A lone cysteine, set in a loop between a methionine and a proline, marks the binding site on our target, a MIP18 family-like domain-containing protein. Facing it is a 69-residue minibinder with two helices joined by a long loop. All structures and binding outcomes here are computed predictions, with no laboratory measurement behind them.

Target sequence: MPTVEEVRENLKEVLDPELHLSIVDLGLLYGVDVAGEQNEHVTVTMTLTSPMCPVGPQFRKEVLEKVEAMEGVKTAKVDVTFTPPWDPREMASDDVKMMLGIW

Starting binder: GLSRRAQLRRLLRIHRRLRAMLDGDYYAEEYAGTDDYPGVTEADFRAAAAEFRRRYSALIDRIERELRR

This is the structural model for those sequences.
Amino acid sequence: MPTVEEVRENLKEVLDPELHLSIVDLGLLYGVDVAGEQNEHVTVTMTLTSPMCPVGPQFRKEVLEKVEAMEGVKTAKVDVTFTPPWDPREMASDDVKMMLGIW
Amino acid sequence: GLSRRAQLRRLLRIHRRLRAMLDGDYYAEEYAGTDDYPGVTEADFRAAAAEFRRRYSALIDRIERELRR
């Protein structure tokens, strides 16, 4: 039965297809919700570095499969949103901001 | 490591590529309301594109100003 933090840790290894950096370190992971008496229903809310990413749908499925593979997960859902728009100055880790030249 | 000017040029290339993606083919009607992006409308895609266009343009302008220092 995963906690919110365990789901987040599992997703740290997933790399954005455009920048090849962790979606967690980029700040693309807007939220994780776990539900059910055994935390068996997981919802991930995330965004992309661009709404025009041509591999966006495939990437969403990659995230979904990563969560579905976690022990104790019966159902998973990945919601992509562009509200609020991704802002790496506010959302990315300091290391990622340095790599991208954002200060 | 890279010199300051070389680092800024690398970052400029990265941000210009991100900005250019917003000038490509627009597939909102193919994805809206589908299993690929459930709950995201064509209007959502278009509004996001406009906002990202503004943000990446501002970042590009900032990096260009730094290169002129």

Each mutant is compared with the parent, meaning the best design so far, and every edit is to the binder.

Q: Does the L59K mutant bind the target less well than the parent?

A: No, it is predicted to bind just as well. The binder's Leu59, in the second helix, only grazes the target's Arg89. Lysine might be expected to repel that arginine, but its placement is too uncertain to tell. The parent stays.

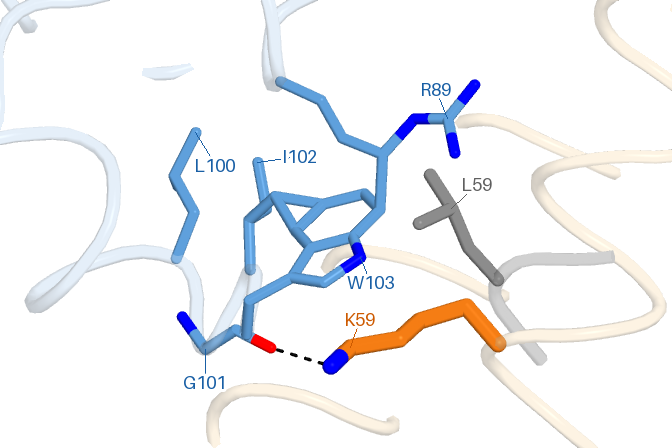
L59K near the target's Arg89 and Ile102, with the old side chain in gray, the new one in orange and target residues in blue. The close-ups each come from a single predicted structure, whose polar contacts are dashed; some don't hold up in repeat predictions, and the text doesn't count them.

Q: What happens to affinity when Y37K is introduced?

A: Predicted affinity holds steady. Tyr37, in the binder's loop, lies against the target's Leu48, Gly56, Pro57 and Val80. Lysine seems a poor match for that nonpolar patch, but without a reliable model of the mutant complex, the tie goes unexplained. Tyr37 remains.

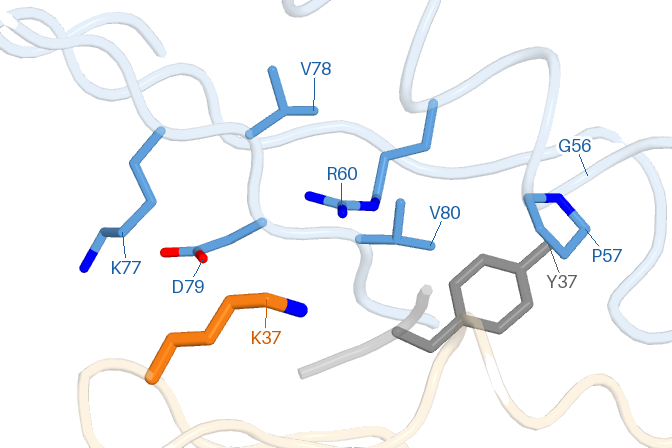
Y37K laid onto the parent's pose, with the target's Gly56, Pro57, Arg60 and Val80.

Q: How would you describe the impact of R55H on binding?

A: Negligible, the prediction suggests. Arg55, in the binder's second helix, rests against the target's Asp87. Histidine is shorter and mostly uncharged, and where it settles is unclear. The edit is not kept.

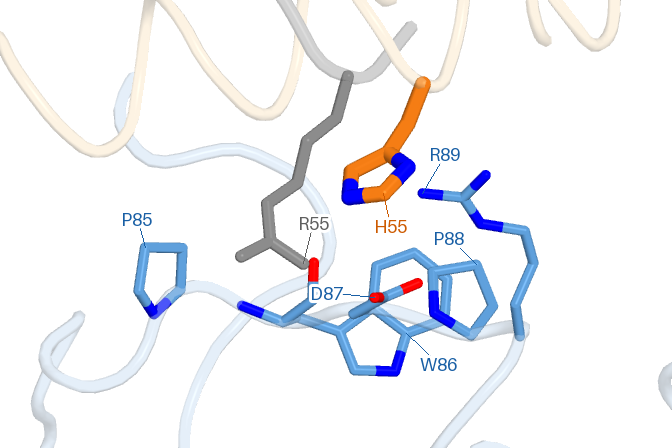
R55H beside the target's Pro85, Trp86 and Asp87.

Q: How does D36W alter the interaction between binder and target?

A: It leaves the predicted interaction about as strong. The binder's loop residue Asp36 touches the target's Pro57 and hydrogen-bonds through its backbone to Arg60. Tryptophan could in principle retain a backbone bond, but the mutant's pose is too doubtful to confirm that. Asp36 stays.

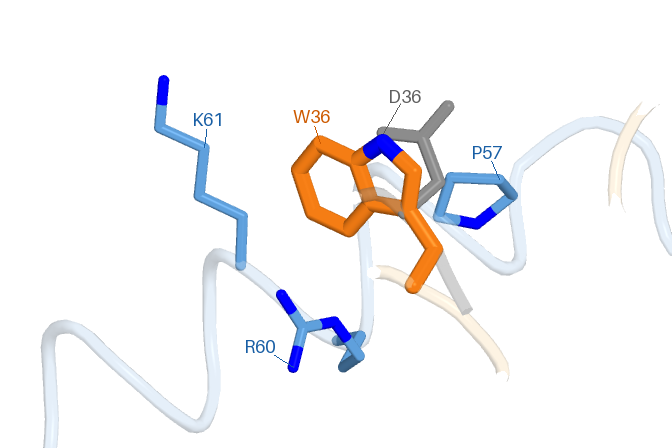
D36W with the target's Pro57, Arg60 and Lys61.

Q: Does the M21R mutant bind less well than the parent?

A: No, modelled binding is much the same. Met21, in the binder's first helix, meets the target's Glu18 and Cys53, the lone cysteine. Arginine could pair with the glutamate, though no dependable structure shows it doing so. The parent is unchanged.

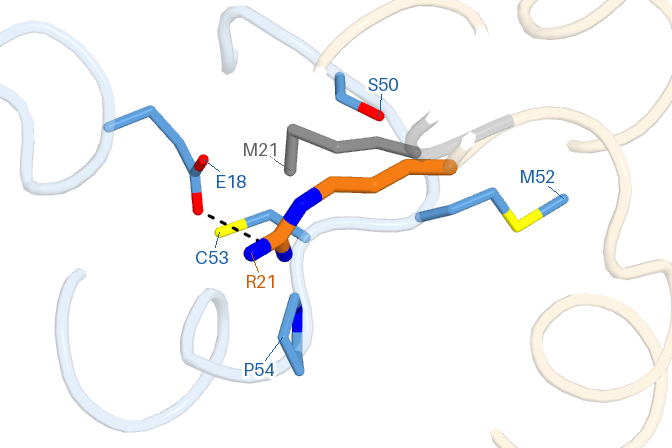
M21R among the target's Glu18, Met52 and Cys53.

Q: What happens to affinity with A48F?

A: Predicted affinity falls. Ala48, in the binder's second helix, fits against the target's Pro51 and Phe82. The mutant cannot be placed with confidence, but a plausible reading is that a phenyl ring crowds a space suited to a methyl group. Alanine is retained.

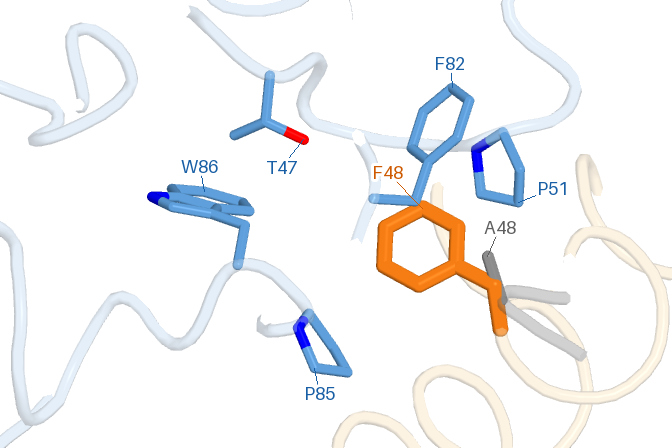
A48F facing the target's Pro51 and Phe82.

Q: What impact does Y26W have on binding?

A: Most likely a negligible one, as computed. Tyr26, in the binder's loop, brushes the target's Met52, while tryptophan finds no lasting partner. The binder's His15 also loses its packing against the target's Leu100. A larger ring seems to offer nothing here and is not adopted.

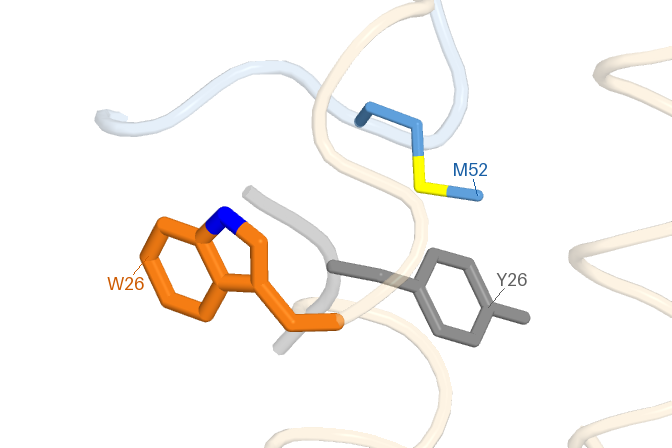
Y26W with the target's Met52.

Q: How does L11A alter the interaction?

A: The predicted interaction is enhanced. Leucine and alanine at this first-helix position both contact the target's Leu100, but with alanine the binder's Leu8 reaches the target's Trp103, and its Ile14 joins in against Leu100. The smaller side chain probably lets the helix sit closer to the target's nonpolar tail. This mutant becomes the parent.

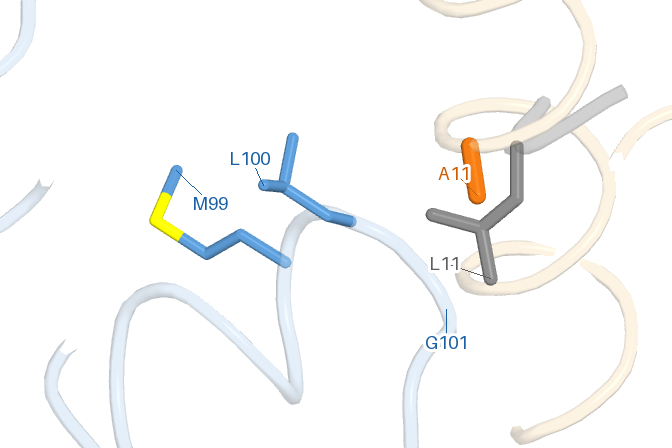
L11A beside the target's Met99, Leu100 and Gly101.

Q: Does the E51I mutant bind less well than this new parent?

A: No, it is expected to bind equally well. In the binder's second helix, both glutamate and isoleucine lean on the target's Pro85, a contact that apparently needs no charge. The binder's Arg55 gains a salt bridge to the target's Asp87, without net benefit. Glu51 stays.

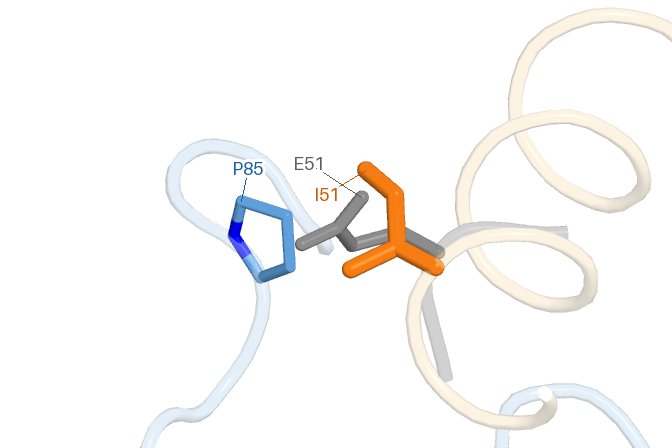
E51I next to the target's Pro85.

Q: What happens to affinity when F52W is introduced?

A: Computed affinity falls. Phe52, in the binder's second helix, nestles among the target's Ser50, Pro51, Pro85 and Trp86. Tryptophan keeps these and adds Thr49. Elsewhere, the binder's Arg55 gains a salt bridge to Asp87, while its Asp35 loses a backbone hydrogen bond to the target's Arg60. The bulkier ring may shift the binder, so touching more need not mean fitting better. Phe52 remains.

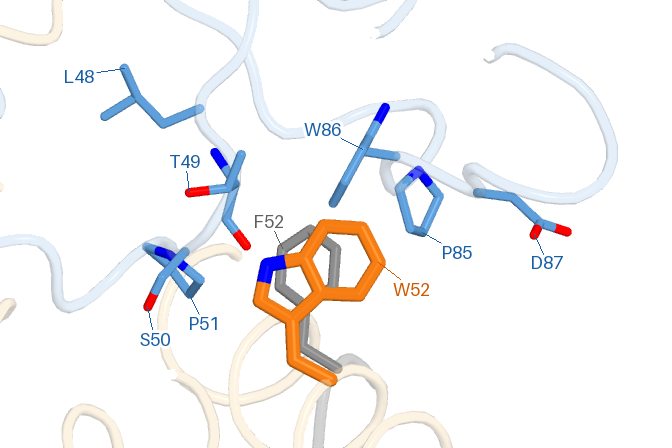
F52W among the target's Thr49, Ser50, Pro51, Pro85 and Trp86.

Q: How would you describe the impact of P38G?

A: Negative, according to the prediction. Pro38, in the binder's loop, lies against the target's Arg60, whereas glycine makes no consistent contact. New contacts appear elsewhere, including a salt bridge from the binder's Asp36 to Arg60, but do not compensate. Exchanging rigid proline for flexible glycine may make the loop costlier to hold in place. Proline is kept.

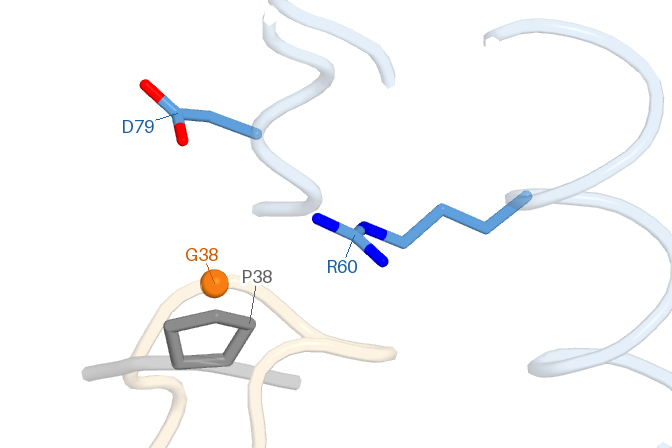
P38G with the target's Arg60 and Asp79.

Q: How does F45M alter the interaction?

A: Its modelled strength is essentially unaltered. Methionine covers the same target residues, Pro51 and Phe82, as this second-helix phenylalanine. The binder's Tyr37 picks up Phe82 while its Ala48 lets go of Pro51. A flexible nonpolar chain seems an adequate substitute for the ring, but the parent stands.

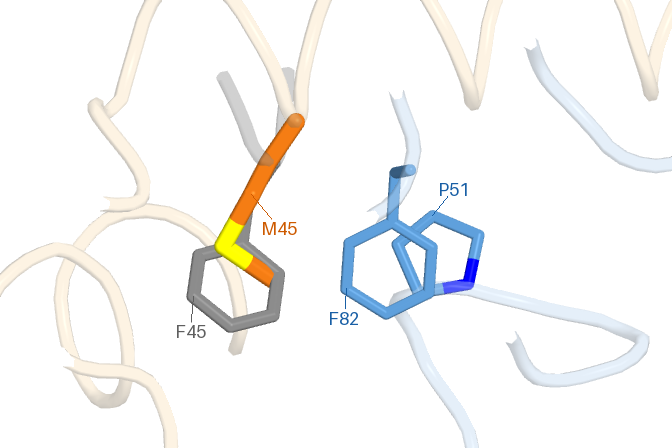
F45M against the target's Pro51 and Phe82.

Q: Does the R55Q mutant bind less well than the parent?

A: No, predicted binding is comparable. In this parent, Arg55 hydrogen-bonds to the backbone of the target's Trp86 and touches Asp87. Glutamine keeps only the hydrogen bond, and the binder's Met21 slips off the target's Pro54. Together with the histidine result, this suggests that positive charge is dispensable here. Arg55 nevertheless stays.

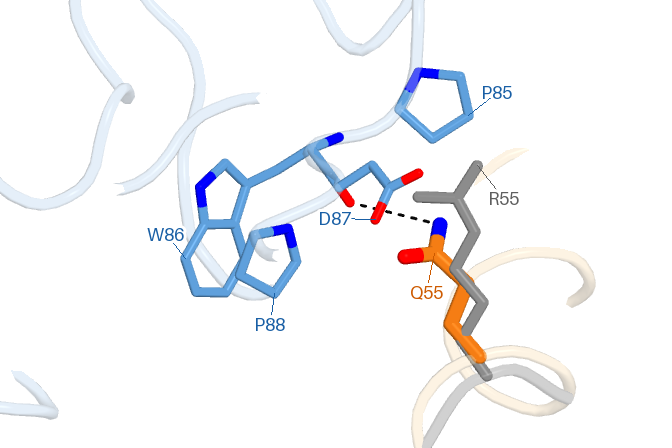
R55Q beside the target's Trp86 and Asp87.

Q: What happens to affinity with L59E?

A: Predicted affinity rises sharply. Leu59 now contacts the target's Ile102, and glutamate trades that for a salt bridge with Arg89. The binder's Tyr56 also gains contact with the target's Trp86, and its Arg62 hydrogen-bonds to the backbone of Gly101, although its Asp35 loses the bond to Arg60. Since lysine brought no gain earlier, the negative charge is the likely cause. This mutant becomes the parent, carrying L11A along.

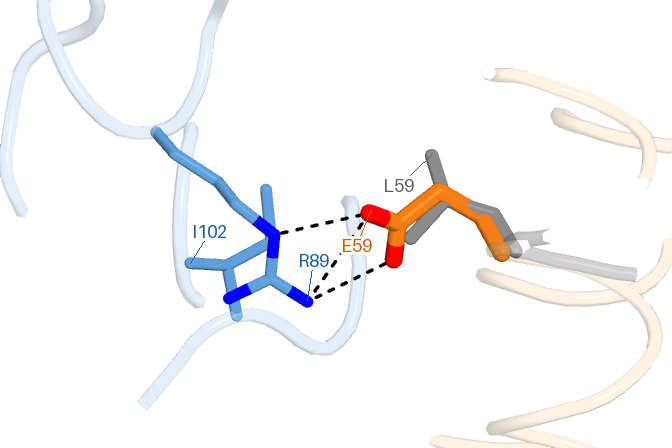
L59E with the target's Arg89 and Ile102.

Q: What impact does Y26D have on binding?

A: A positive one, as modelled. Tyr26 has no stable target contact in this parent, and aspartate merely skims the target's Met52, so direct contacts explain little. However, the binder's Tyr31 gains a hydrogen bond to the backbone of the target's Cys53. A small, charged residue may let the loop settle as neither tyrosine nor tryptophan does. Y26D joins the parent.

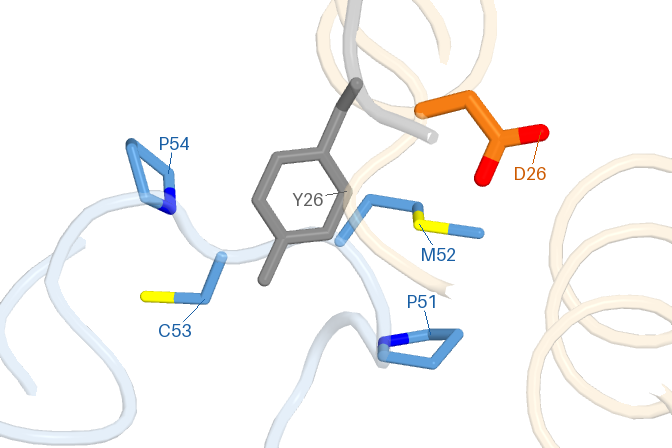
Y26D near the target's Met52, Cys53 and Pro54.

Q: How does E59D alter the interaction?

A: The predicted interaction is diminished. Aspartate still forms the salt bridge with the target's Arg89, but the binder's Gln7 loses the target's Trp103, and its Arg55 leaves Pro85 while gaining a salt bridge to Asp87. Being one carbon shorter, aspartate may pull the binder out of position to reach its partner. Glu59 is retained.

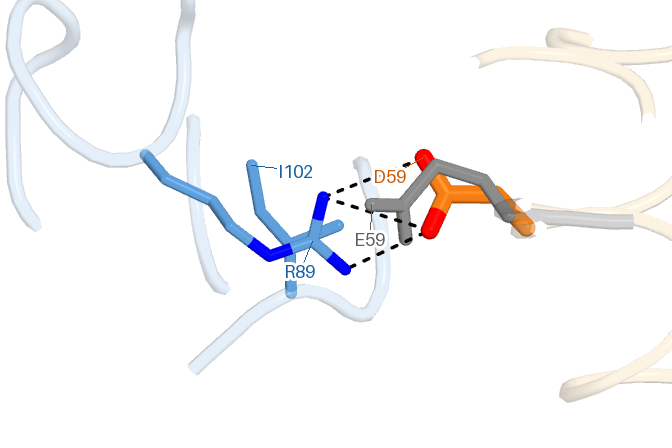
E59D with the target's Arg89 and Ile102.

Q: Does the M21V mutant bind less well than the parent?

A: No, it is computed to bind about as well. The binder's Met21 spans the target's Glu18, Met52, Cys53 and Pro54, while valine meets only Ser50. New contacts from the binder's Ile14 and Leu18 to the target's Met99 and Thr49, respectively, may offset the loss. Met21 stays.

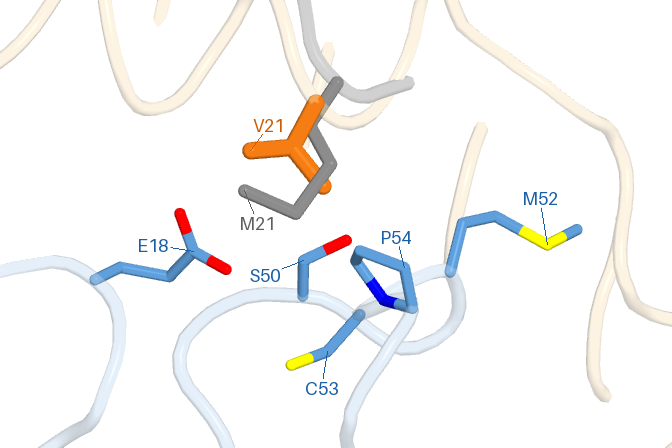
M21V among the target's Glu18, Ser50, Met52, Cys53 and Pro54.

Q: What happens to affinity when R17V is introduced?

A: Expected affinity holds steady. Arg17, in the binder's first helix, hydrogen-bonds to the backbone of the target's Glu18, and valine has no persistent contact. The binder's Ile14 and Met21 gain the target's Met99 and Ser50, respectively, while its Arg55 loses Pro85. The hydrogen bond seems either minor or compensated, and the parent is unchanged.

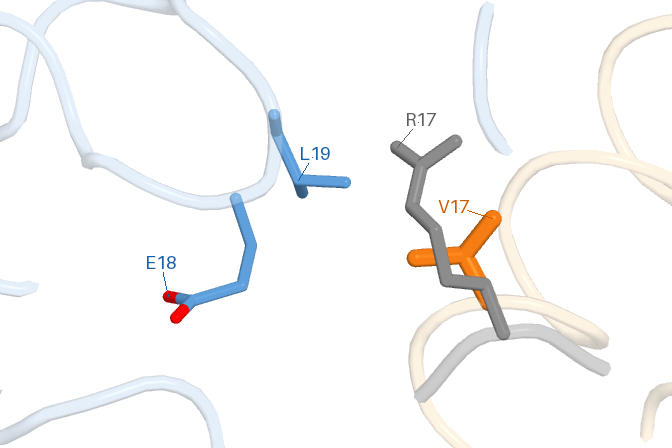
R17V near the target's Glu18 and Leu19.

The best design overall carries L11A, Y26D and L59E. It is predicted to bind far better than the start, with a confidently modelled interface.

Final binder: GLSRRAQLRRALRIHRRLRAMLDGDDYAEEYAGTDDYPGVTEADFRAAAAEFRRRYSAEIDRIERELRR

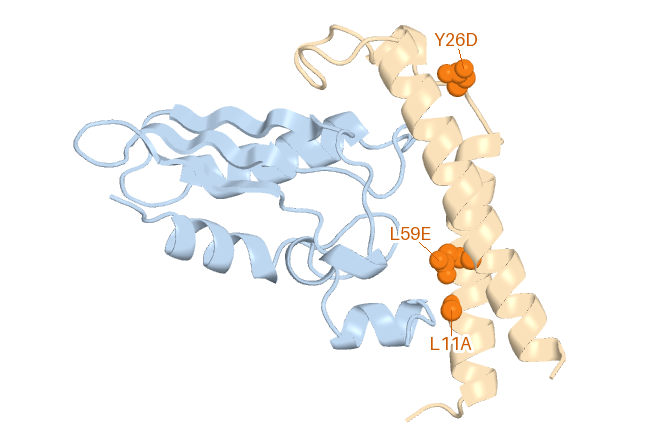
The whole final complex, with the target in pale blue, the binder in pale orange and the side chains from L11A, Y26D and L59E as orange spheres.

What, then, does this target want from a binder? The predictions favor a closely fitted nonpolar core, in which the binder's Phe45, Ala48 and Phe52 cover the surface formed by the target's Pro51, Phe82, Pro85 and Trp86. Position 48 does better small, position 52 prefers phenylalanine to tryptophan, and position 45 also accepts methionine. On the first helix, they favor alanine at 11, with its neighbors lying along the target's Leu100 and Trp103.

The largest predicted gain comes from glutamate at binder position 59, which appears to have both the charge and the reach for the target's Arg89. In the binder's loop, the predictions favor aspartate at 26 and proline at 38, with Tyr31 hydrogen-bonding to the target's backbone at Cys53 and Pro54. Binder positions 17, 21, 51 and 55 tolerate the replacements tried. The things to avoid, as modelled, are extra bulk at 11, 48 or 52, an aromatic ring at 26, glycine at 38 and a shortened acid at 59.